Engineer: The site on this target, a DUF4258 domain-containing protein from Betaproteobacteria, mixes greasy and aromatic side chains with charged ones and exposed backbone. How does a nanobody cover the oily parts without leaving polar groups buried and unpaired?

Target: MSHTIQHTDAIATACRGIAMQISNHALTQMKQRAITGSTIHYLIEWGRKAYDHKGAVIRYFDKTRRIQLRKHVGASHVKQLENQLNAYVVVSTSGQIITVGHRYKRILRN

Starting nanobody: QVQLQESGGGLVQSGGSLRLSCAASRNIFSFLAMGWYRQAPGNQRELVASILRYGLTFYVDSVKGRFTISRDIAENTVYLQMNSLNPEDTAVYYCKGIVAKKPKDPEYWGKGTQVTVSS

Co-folded model of the target and the binder:
């Protein structure tokens, strides 16, 4: 059995994945809920992960992860994000971002 | 299980350019996100740029307009093109990969490549 190099197949497969990675629903939610692409990147990089028991992973900032975020990007940048620190993102097992939103906070924050 | 190998670092004069490469041992589309971090002596490792599986890119403010993250999916390689370098860009640059399977799945890091920008 000859060994076949499959460059073309790998490229086609990877390109198909790019177009389907953020659902139209999540894009609409980002605009409606004022959640920026920067916040999505930070949630993926440093968010706390929790299993939603439906096959997806929720990423969000708890108190510890907000401290880590400040260490990584600096206090000034975190202040720019202040209204988004309660954001969360839901990522499917295929890696698609399917939901973005805000978590309720304790009464000490608006 | 997953290996990331950086290359392309070196010494360059201020205003110069370098291109970093991060070769992955498996299909880079299996990562939710890939990106570049850097660490200067005495500092914490900081995010520089990242690219989501979807192609959406992010850059920290200090590198916007100068650095470009890209990838070659067929070669399983992520690149960081660094232009208009200055001495504050001097650091060890690390490639990072994030897998989306389970909350406990590890993040993957390369061993790093040194970038030194002289005055």
């Amino acid at each position: 059995m000859s060994h076949t190099i499959q460059h073309t197949d790998a490229i086609a497969t990877a390109c198909r994945g790019i177009a389907m990675q953020i659902s139209n629903h999540a894009l609409t939610q980002m605009k409606q809920r004022a959640i920026t692409g920067s916040t999505i990147h930070y949630l993926i990089e440093w968010g706390r992960k929790a299993y939603d028991h439906k096959g997806a992973v929720i990423r969000y900032f708890d108190k510890t992860r907000r401290i880590q975020l400040r260490k990584h990007v600096g206090a000034s940048h975190v202040k720019q994000l202040e209204n988004q620190l309660n954001a969360y993102v839901v990522v499917s097992t295929s890696g698609q971002i399917i939901t973005v939103g805000h978590r309720y906070k304790r009464i000490l924050r608006n | 299980q997953v290996q990331l190998q950086e290359s392309g670092g070196g010494l360059v004069q201020s205003g110069g350019s370098l291109r970093l490469s991060c070769a992955a041992s498996r299909n880079i589309f299996s990562f939710l996100a890939m990106g570049w971090y850097r660490q200067a002596p005495g500092n914490q490792r900081e995010l520089v740029a990242s690219i989501l599986r979807y192609g959406l890119t992010f850059y920290v403010d200090s590198v916007k307009g100068r650095f470009t993250i890209s990838r070659d999916i067929a070669e399983n390689t992520v690149y960081l093109q660094m232009n208009s370098l200055n001495p504050e860009d001097t650091a060890v640059y690390y490639c990072k990969g994030i897998v989306a399977k389970k909350p406990k799945d590890p993040e993957y890091w390369g061993k790093g490549t040194q970038v030194t920008v002289s005055s």

Analyst: It starts by laying L52, F58 and I98 against the target helix bearing H41, I44 and E45. Binder K96 forms a salt bridge with E45, while P103 reaches target K49 and Y51. Numbering runs sequentially along each chain, with no antibody scheme. Every structure here, and every gain or loss, is a computational estimate rather than a measurement.

Engineer: Is L32W/Y54I predicted to improve binding, or is it a liability?

Analyst: It's a predicted liability. In CDR1, L32 rests on target I44, V91 and G95, and in CDR2, Y54 lies against Q21 and I22. The candidate has no reliable pose. Tryptophan may crowd the first patch, or isoleucine may fall short of the second.

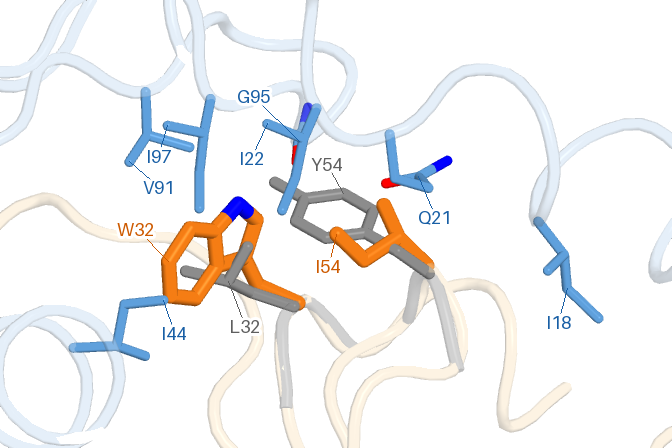
L32W and Y54I overlaid on the earlier pose near target Q21, I22, I44 and V91, with old side chains gray, new ones orange and target residues blue. The close-ups each come from a single predicted structure, whose polar contacts are dashed; the text goes by what most predictions agree on, which may be fewer bonds.

Engineer: Pick the word for the modelled binding of S50G/L52M/F58R: stronger or weaker?

Analyst: Weaker. These CDR2 residues all meet target H41: S50 by a hydrogen bond, L52 and F58 by packing. Glycine removes the hydroxyl, methionine adds flexibility and arginine puts charge where a ring was. Any could matter, and no dependable structure emerges to separate them.

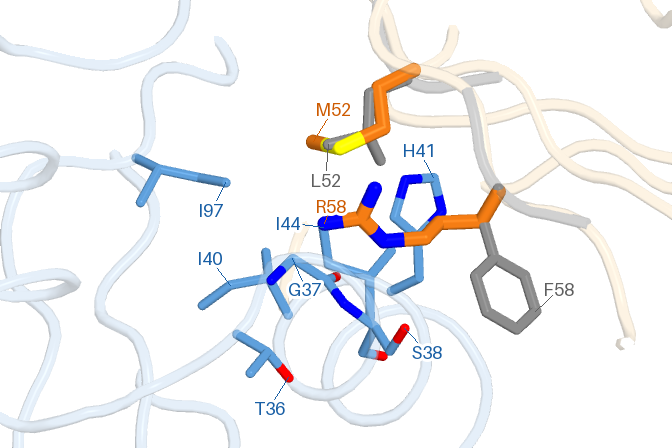
L52M and F58R overlaid on the earlier pose beside target S38, H41 and I44.

Engineer: Should we expect F29H/T57S/I98Y to be a downgrade from the starting design?

Analyst: Yes, a predicted downgrade. Binder F29 covers target A14 and I18, T57 only grazes H41, and I98 in CDR3 sits on I44 and E45. Two hydrophobic contacts receive more polar side chains, which may be the cost, but the candidate's placement is uncertain.

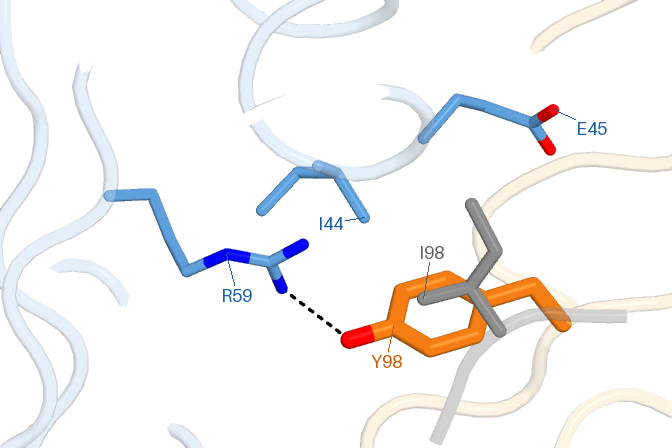
I98Y with target I44, E45 and R59.

Engineer: Does L56F/P103F/D105H help or hurt the predicted binding?

Analyst: It helps, and all three changes carry forward. In CDR2, L56 hardly reached the target, whereas F56 packs on G37 and H41. In CDR3, F103 trades proline's contacts with target K49 for packing on K54 and G55, keeps Y51, and makes a backbone hydrogen bond with G55, plausibly using the NH that proline lacks. D105 merely brushed K49, but H105 lies against K49, V57, R59 and V91 and hydrogen-bonds to R59.

The pose shifts, bringing binder K102 onto target G55 and T93 and giving up some framework contacts. Fuller coverage of the strands may explain the gain, though no single change can claim it.

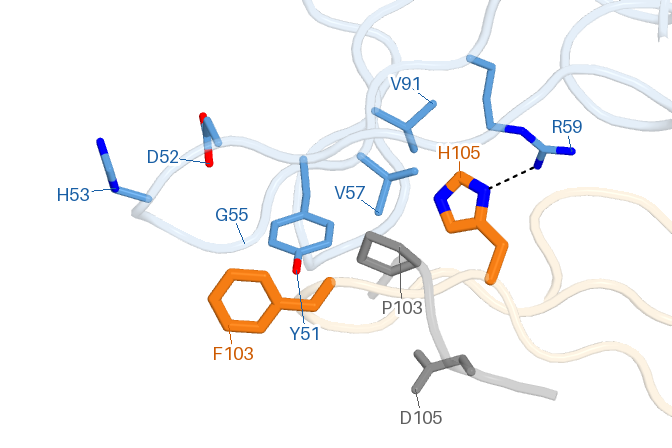
P103F and D105H near target Y51, G55, V57 and R59, with the old binder overlaid on the new pose.

Engineer: Is R53Y/Y54L/K101S modelled as stronger or weaker than that design?

Analyst: Much weaker. Binder R53 hydrogen-bonds to the backbone of target S94 and G95, while Y53 turns to G17 and I18. Y54 touches Q21 and I97, while L54 meets only I22. Position 101 stays marginal, and binder F58 loses H41. New contacts do appear, but apparently don't replace the old CDR2 anchors.

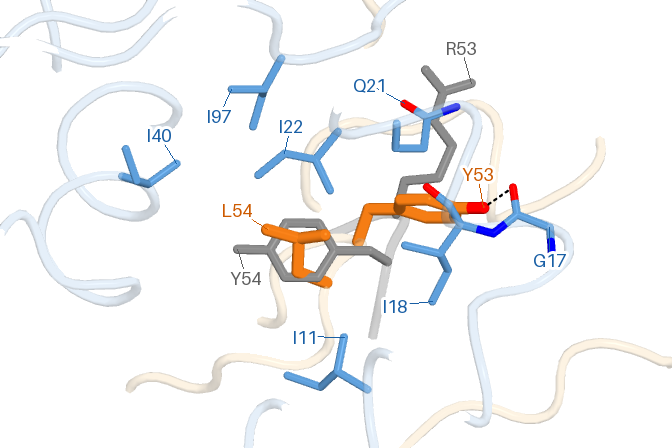
R53Y and Y54L among target G17, I18, Q21, I22 and I97.

Engineer: Would F56I/F58Q/F103L count as a predicted downgrade?

Analyst: Yes, a large one. It removes the rings that cover target G37 and H41, H41 and Y42, and Y51 and G55, respectively. No trustworthy pose remains. Losing so much flat hydrophobic surface at once may be too much, though that doesn't make each ring essential.

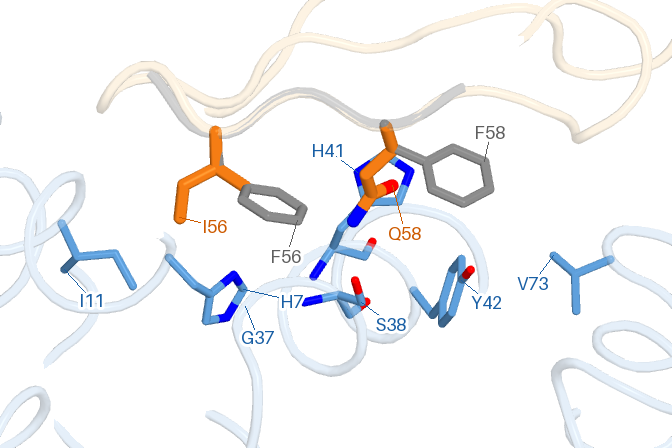
F56I and F58Q overlaid on the earlier pose by target G37, H41 and Y42.

Engineer: Is Y54A/F103M an improvement or a liability in the model?

Analyst: A predicted liability. Binder A54 touches target I22 but gives up Q21 and I97. M103 still packs on Y51 and G55, but loses K54 and the backbone hydrogen bond. Binder K102 also leaves G55 and T93, so both loops appear to loosen.

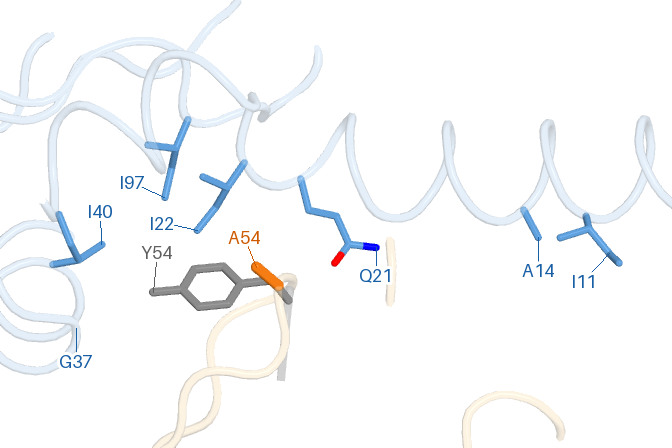
Y54A near target Q21, I22 and I97.

Engineer: Stronger or weaker predicted binding for S50N/Y54L?

Analyst: Far weaker, with no settled pose. The small hydroxyl of binder S50 bonds to target H41, and asparagine may not fit the same space. Leucine at 54 also lacks the ring that spans Q21 and I97. Either could be responsible.

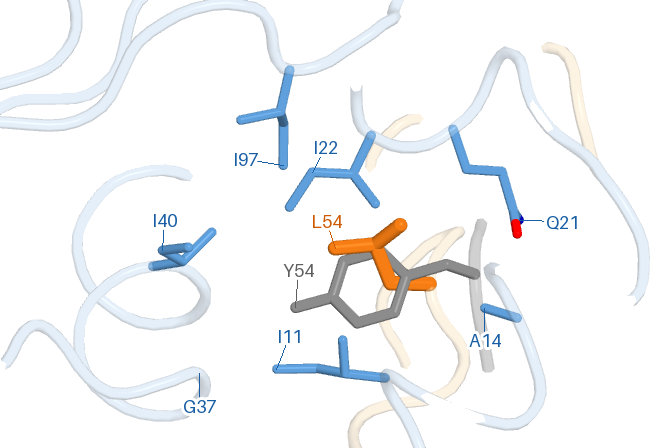
Y54L near target Q21, I22 and I97.

Engineer: Is Y54V/I98W expected to be a step down from the best design so far?

Analyst: Yes, a steep predicted drop. Valine shortens the binder's reach toward target Q21 and I97, while tryptophan adds considerable bulk where I98 meets I44 and E45. A gap and a clash are both plausible, but the modelled complex is too uncertain to show either.

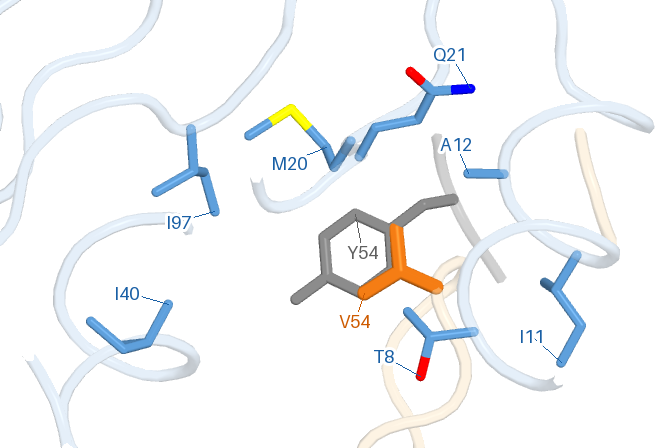
Y54V with target M20, Q21 and I97.

Engineer: Does L52E/R53K/Y54F improve the computed binding, or is it a liability?

Analyst: It's a serious predicted liability. R53K and Y54F are conservative, though they remove groups able to hydrogen-bond around target Q21. L52E puts a carboxylate where leucine packs on H41 and I44, and burying charge is generally costly. Without a credible pose, that is only a suspicion.

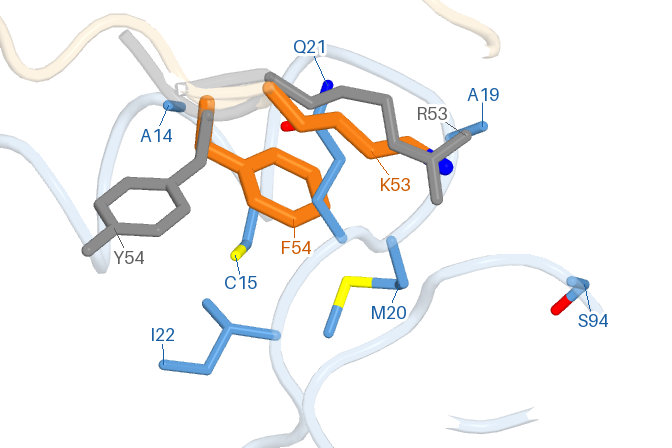
R53K and Y54F overlaid on the earlier pose near target Q21, I22 and S94.

Engineer: Which word fits the modelled binding of F29W/F58Y, stronger or weaker?

Analyst: Weaker, by a wide margin. Binder F29 has no steady contact in the best design so far, and F58 lies on target H41 and Y42. Both side chains grow, and the model cannot place the candidate reliably. Space may be tight at 58, but the contacts don't explain so large a loss.

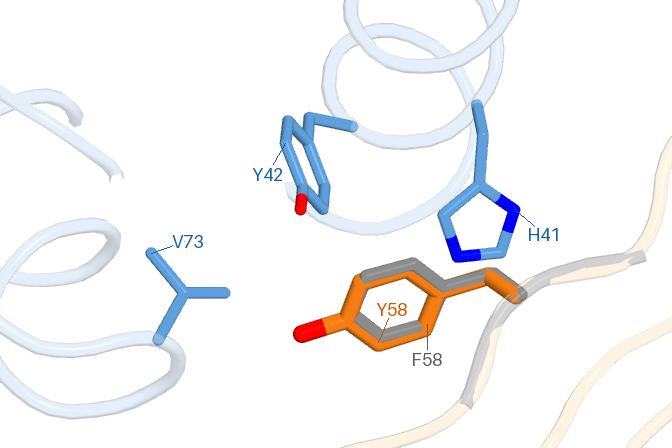
F58Y overlaid on the earlier pose beside target H41, Y42 and V73.

Engineer: Should F58L/K101E be considered a predicted downgrade?

Analyst: No, a large predicted upgrade, and both changes are kept. Binder L58 retains target H41 and Y42 and adds W46, so this aromatic patch needs no ring opposite it. Elsewhere, binder S50 packs on H41, Y54 hydrogen-bonds to the G95 backbone, and D61 bonds to H77. Position 101 only skims G55, V57 and T93 with either charge.

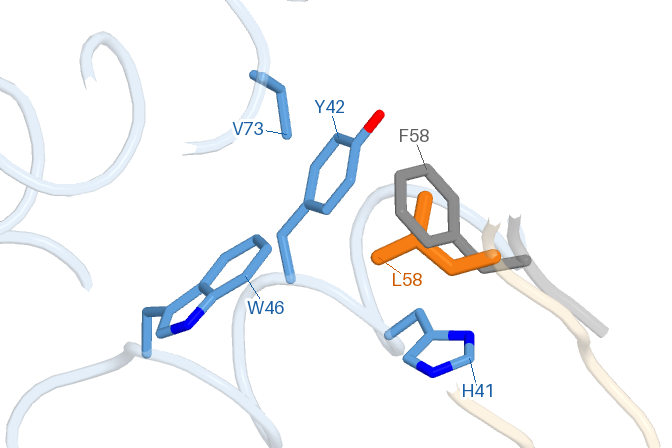
F58L against target H41, Y42, W46 and V73.

Engineer: Does the reversal E101K, alone, help or hurt in the prediction?

Analyst: It hurts, so E101 stays. Lysine skims the same target residues, yet binder L52 loses I40 and L58 loses W46. This isolates a contribution from position 101 that its direct contacts don't explain. Glutamate may suit the positive charge of target K54 and R59, or steady a lysine-rich CDR3.

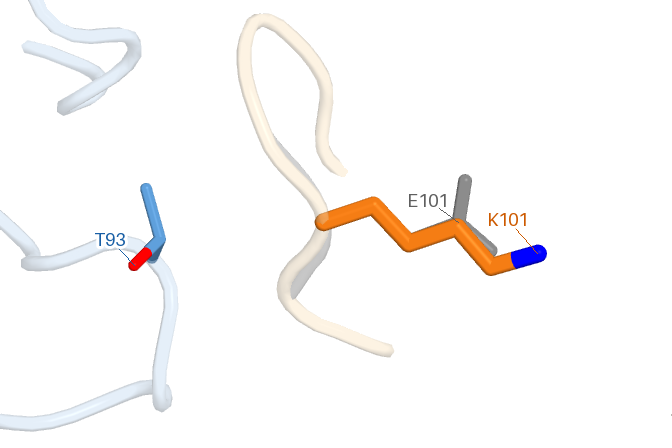
E101K near target T93.

Engineer: Is L52K predicted to bind more strongly or more weakly?

Analyst: Far more weakly, and no convincing pose survives. Binder L52 nestles against target I40, H41 and I44, so this single change points to a spot that resists charge. The earlier losses involving glutamate and methionine fit a need for leucine's greasy, branched shape, although those came with other changes.

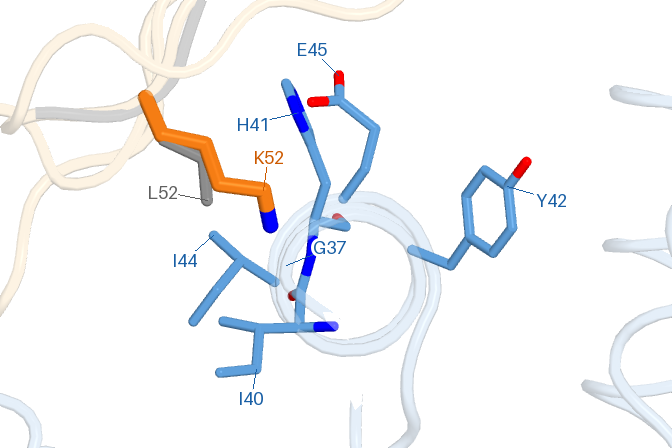
L52K overlaid on the earlier pose among target I40, H41, I44 and E45.

Engineer: Does the model make I51V/F56N/I98F a downgrade?

Analyst: Yes, a large predicted one. Binder position 51 stays peripheral, and F98 touches target E45 as isoleucine did. N56 keeps G37 and gains a hydrogen bond to H41, but loses the ring's contact with I22. The pose shifts, and the bonds from binder Y54 to G95 and D61 to H77 disappear. One new hydrogen bond apparently can't offset those losses.

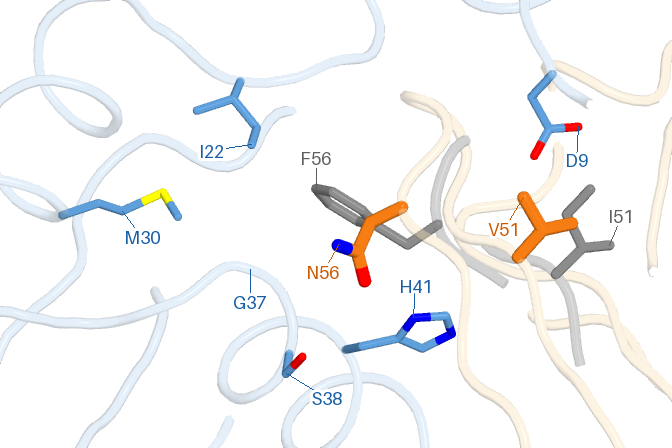
F56N and I51V near target I22, G37, S38 and H41.

Engineer: Is R53N a predicted improvement or a liability?

Analyst: A predicted improvement, and it carries forward. Binder R53 packs on target Q21 and G95 and bonds to the S94 backbone. N53 instead hydrogen-bonds to the backbone of both Q21 and G95, and to the Q21 side chain. A short amide that can donate and accept seems to bridge these segments better than arginine or the bulky tyrosine seen earlier. Binder F56 also gains S38, while L32, L52 and Y54 each shed some packing.

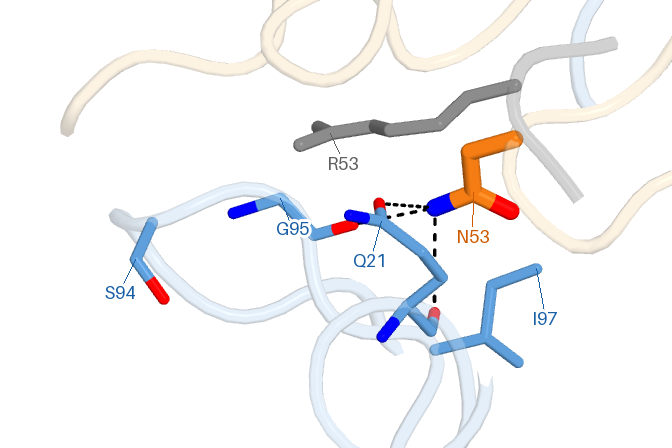
N53 replacing R53 among target Q21, S94, G95 and I97.

Engineer: Stronger or weaker for L32G/L52Q/F103S, as modelled?

Analyst: Much weaker. Binder L32 covered target I44 and V91, L52 covered I40 and H41, and F103 covered Y51 and G55. The candidate adopts a different pose, with G32 and Q52 just brushing the region around A19 and M20 and S103 making no lasting contact. Stripping these hydrophobic anchors together probably leaves too little to hold the original site.

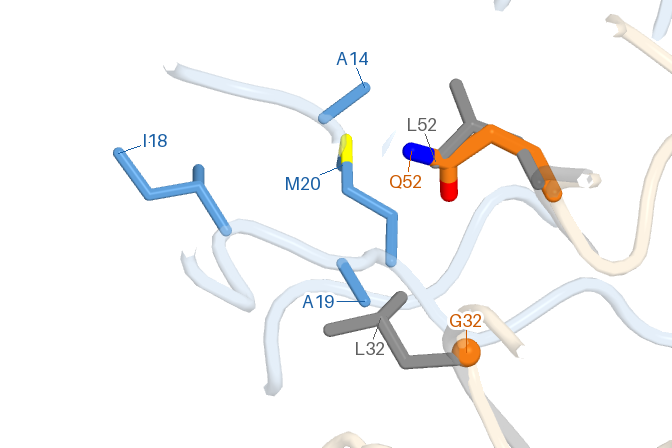
L32G and L52Q near target A14, I18, A19 and M20, with the old binder overlaid on the new pose.

Engineer: Which design comes out best overall?

Analyst: The one carrying R53N/L56F/F58L/K101E/P103F/D105H. Its predicted binding is far better than the start's, and its interface is modelled with confidence.

Final nanobody: QVQLQESGGGLVQSGGSLRLSCAASRNIFSFLAMGWYRQAPGNQRELVASILNYGFTLYVDSVKGRFTISRDIAENTVYLQMNSLNPEDTAVYYCKGIVAEKFKHPEYWGKGTQVTVSS

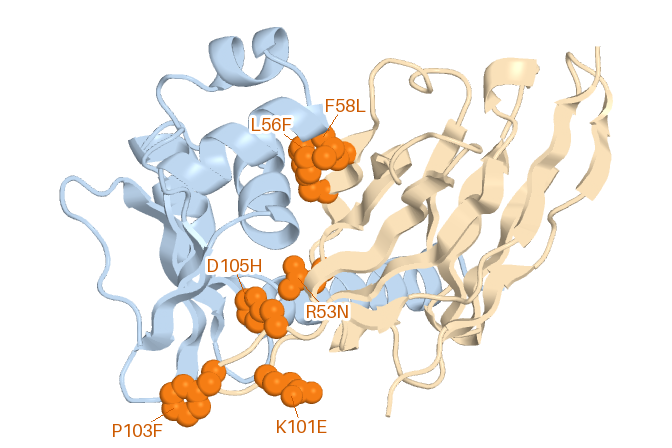
The final complex, with the target pale blue, the binder pale orange and side chains that differ from the start as orange spheres.

Engineer: So what does this target want from a binder?

Analyst: The predictions favor hydrophobic cover along the helix from target G37 to W46, supplied by binder L32, L47, L52, F56, L58 and I98. Small polar S50 pairs with target H41 and E45, and binder Y37 and K96 also satisfy E45. Beside the helix, they favor a short amide at 53 bridging target Q21 and G95, with Y54 over I22 and I97. On the strands, they favor F103 against target Y51 and G55, H105 bonding to R59, and glutamate over lysine at 101.

The clearest thing to avoid is charge at binder position 52, especially lysine. Replacing Y54, putting an aromatic at 98, or making the hydrophobic anchors polar also accompanies weaker predicted binding, though always alongside other changes.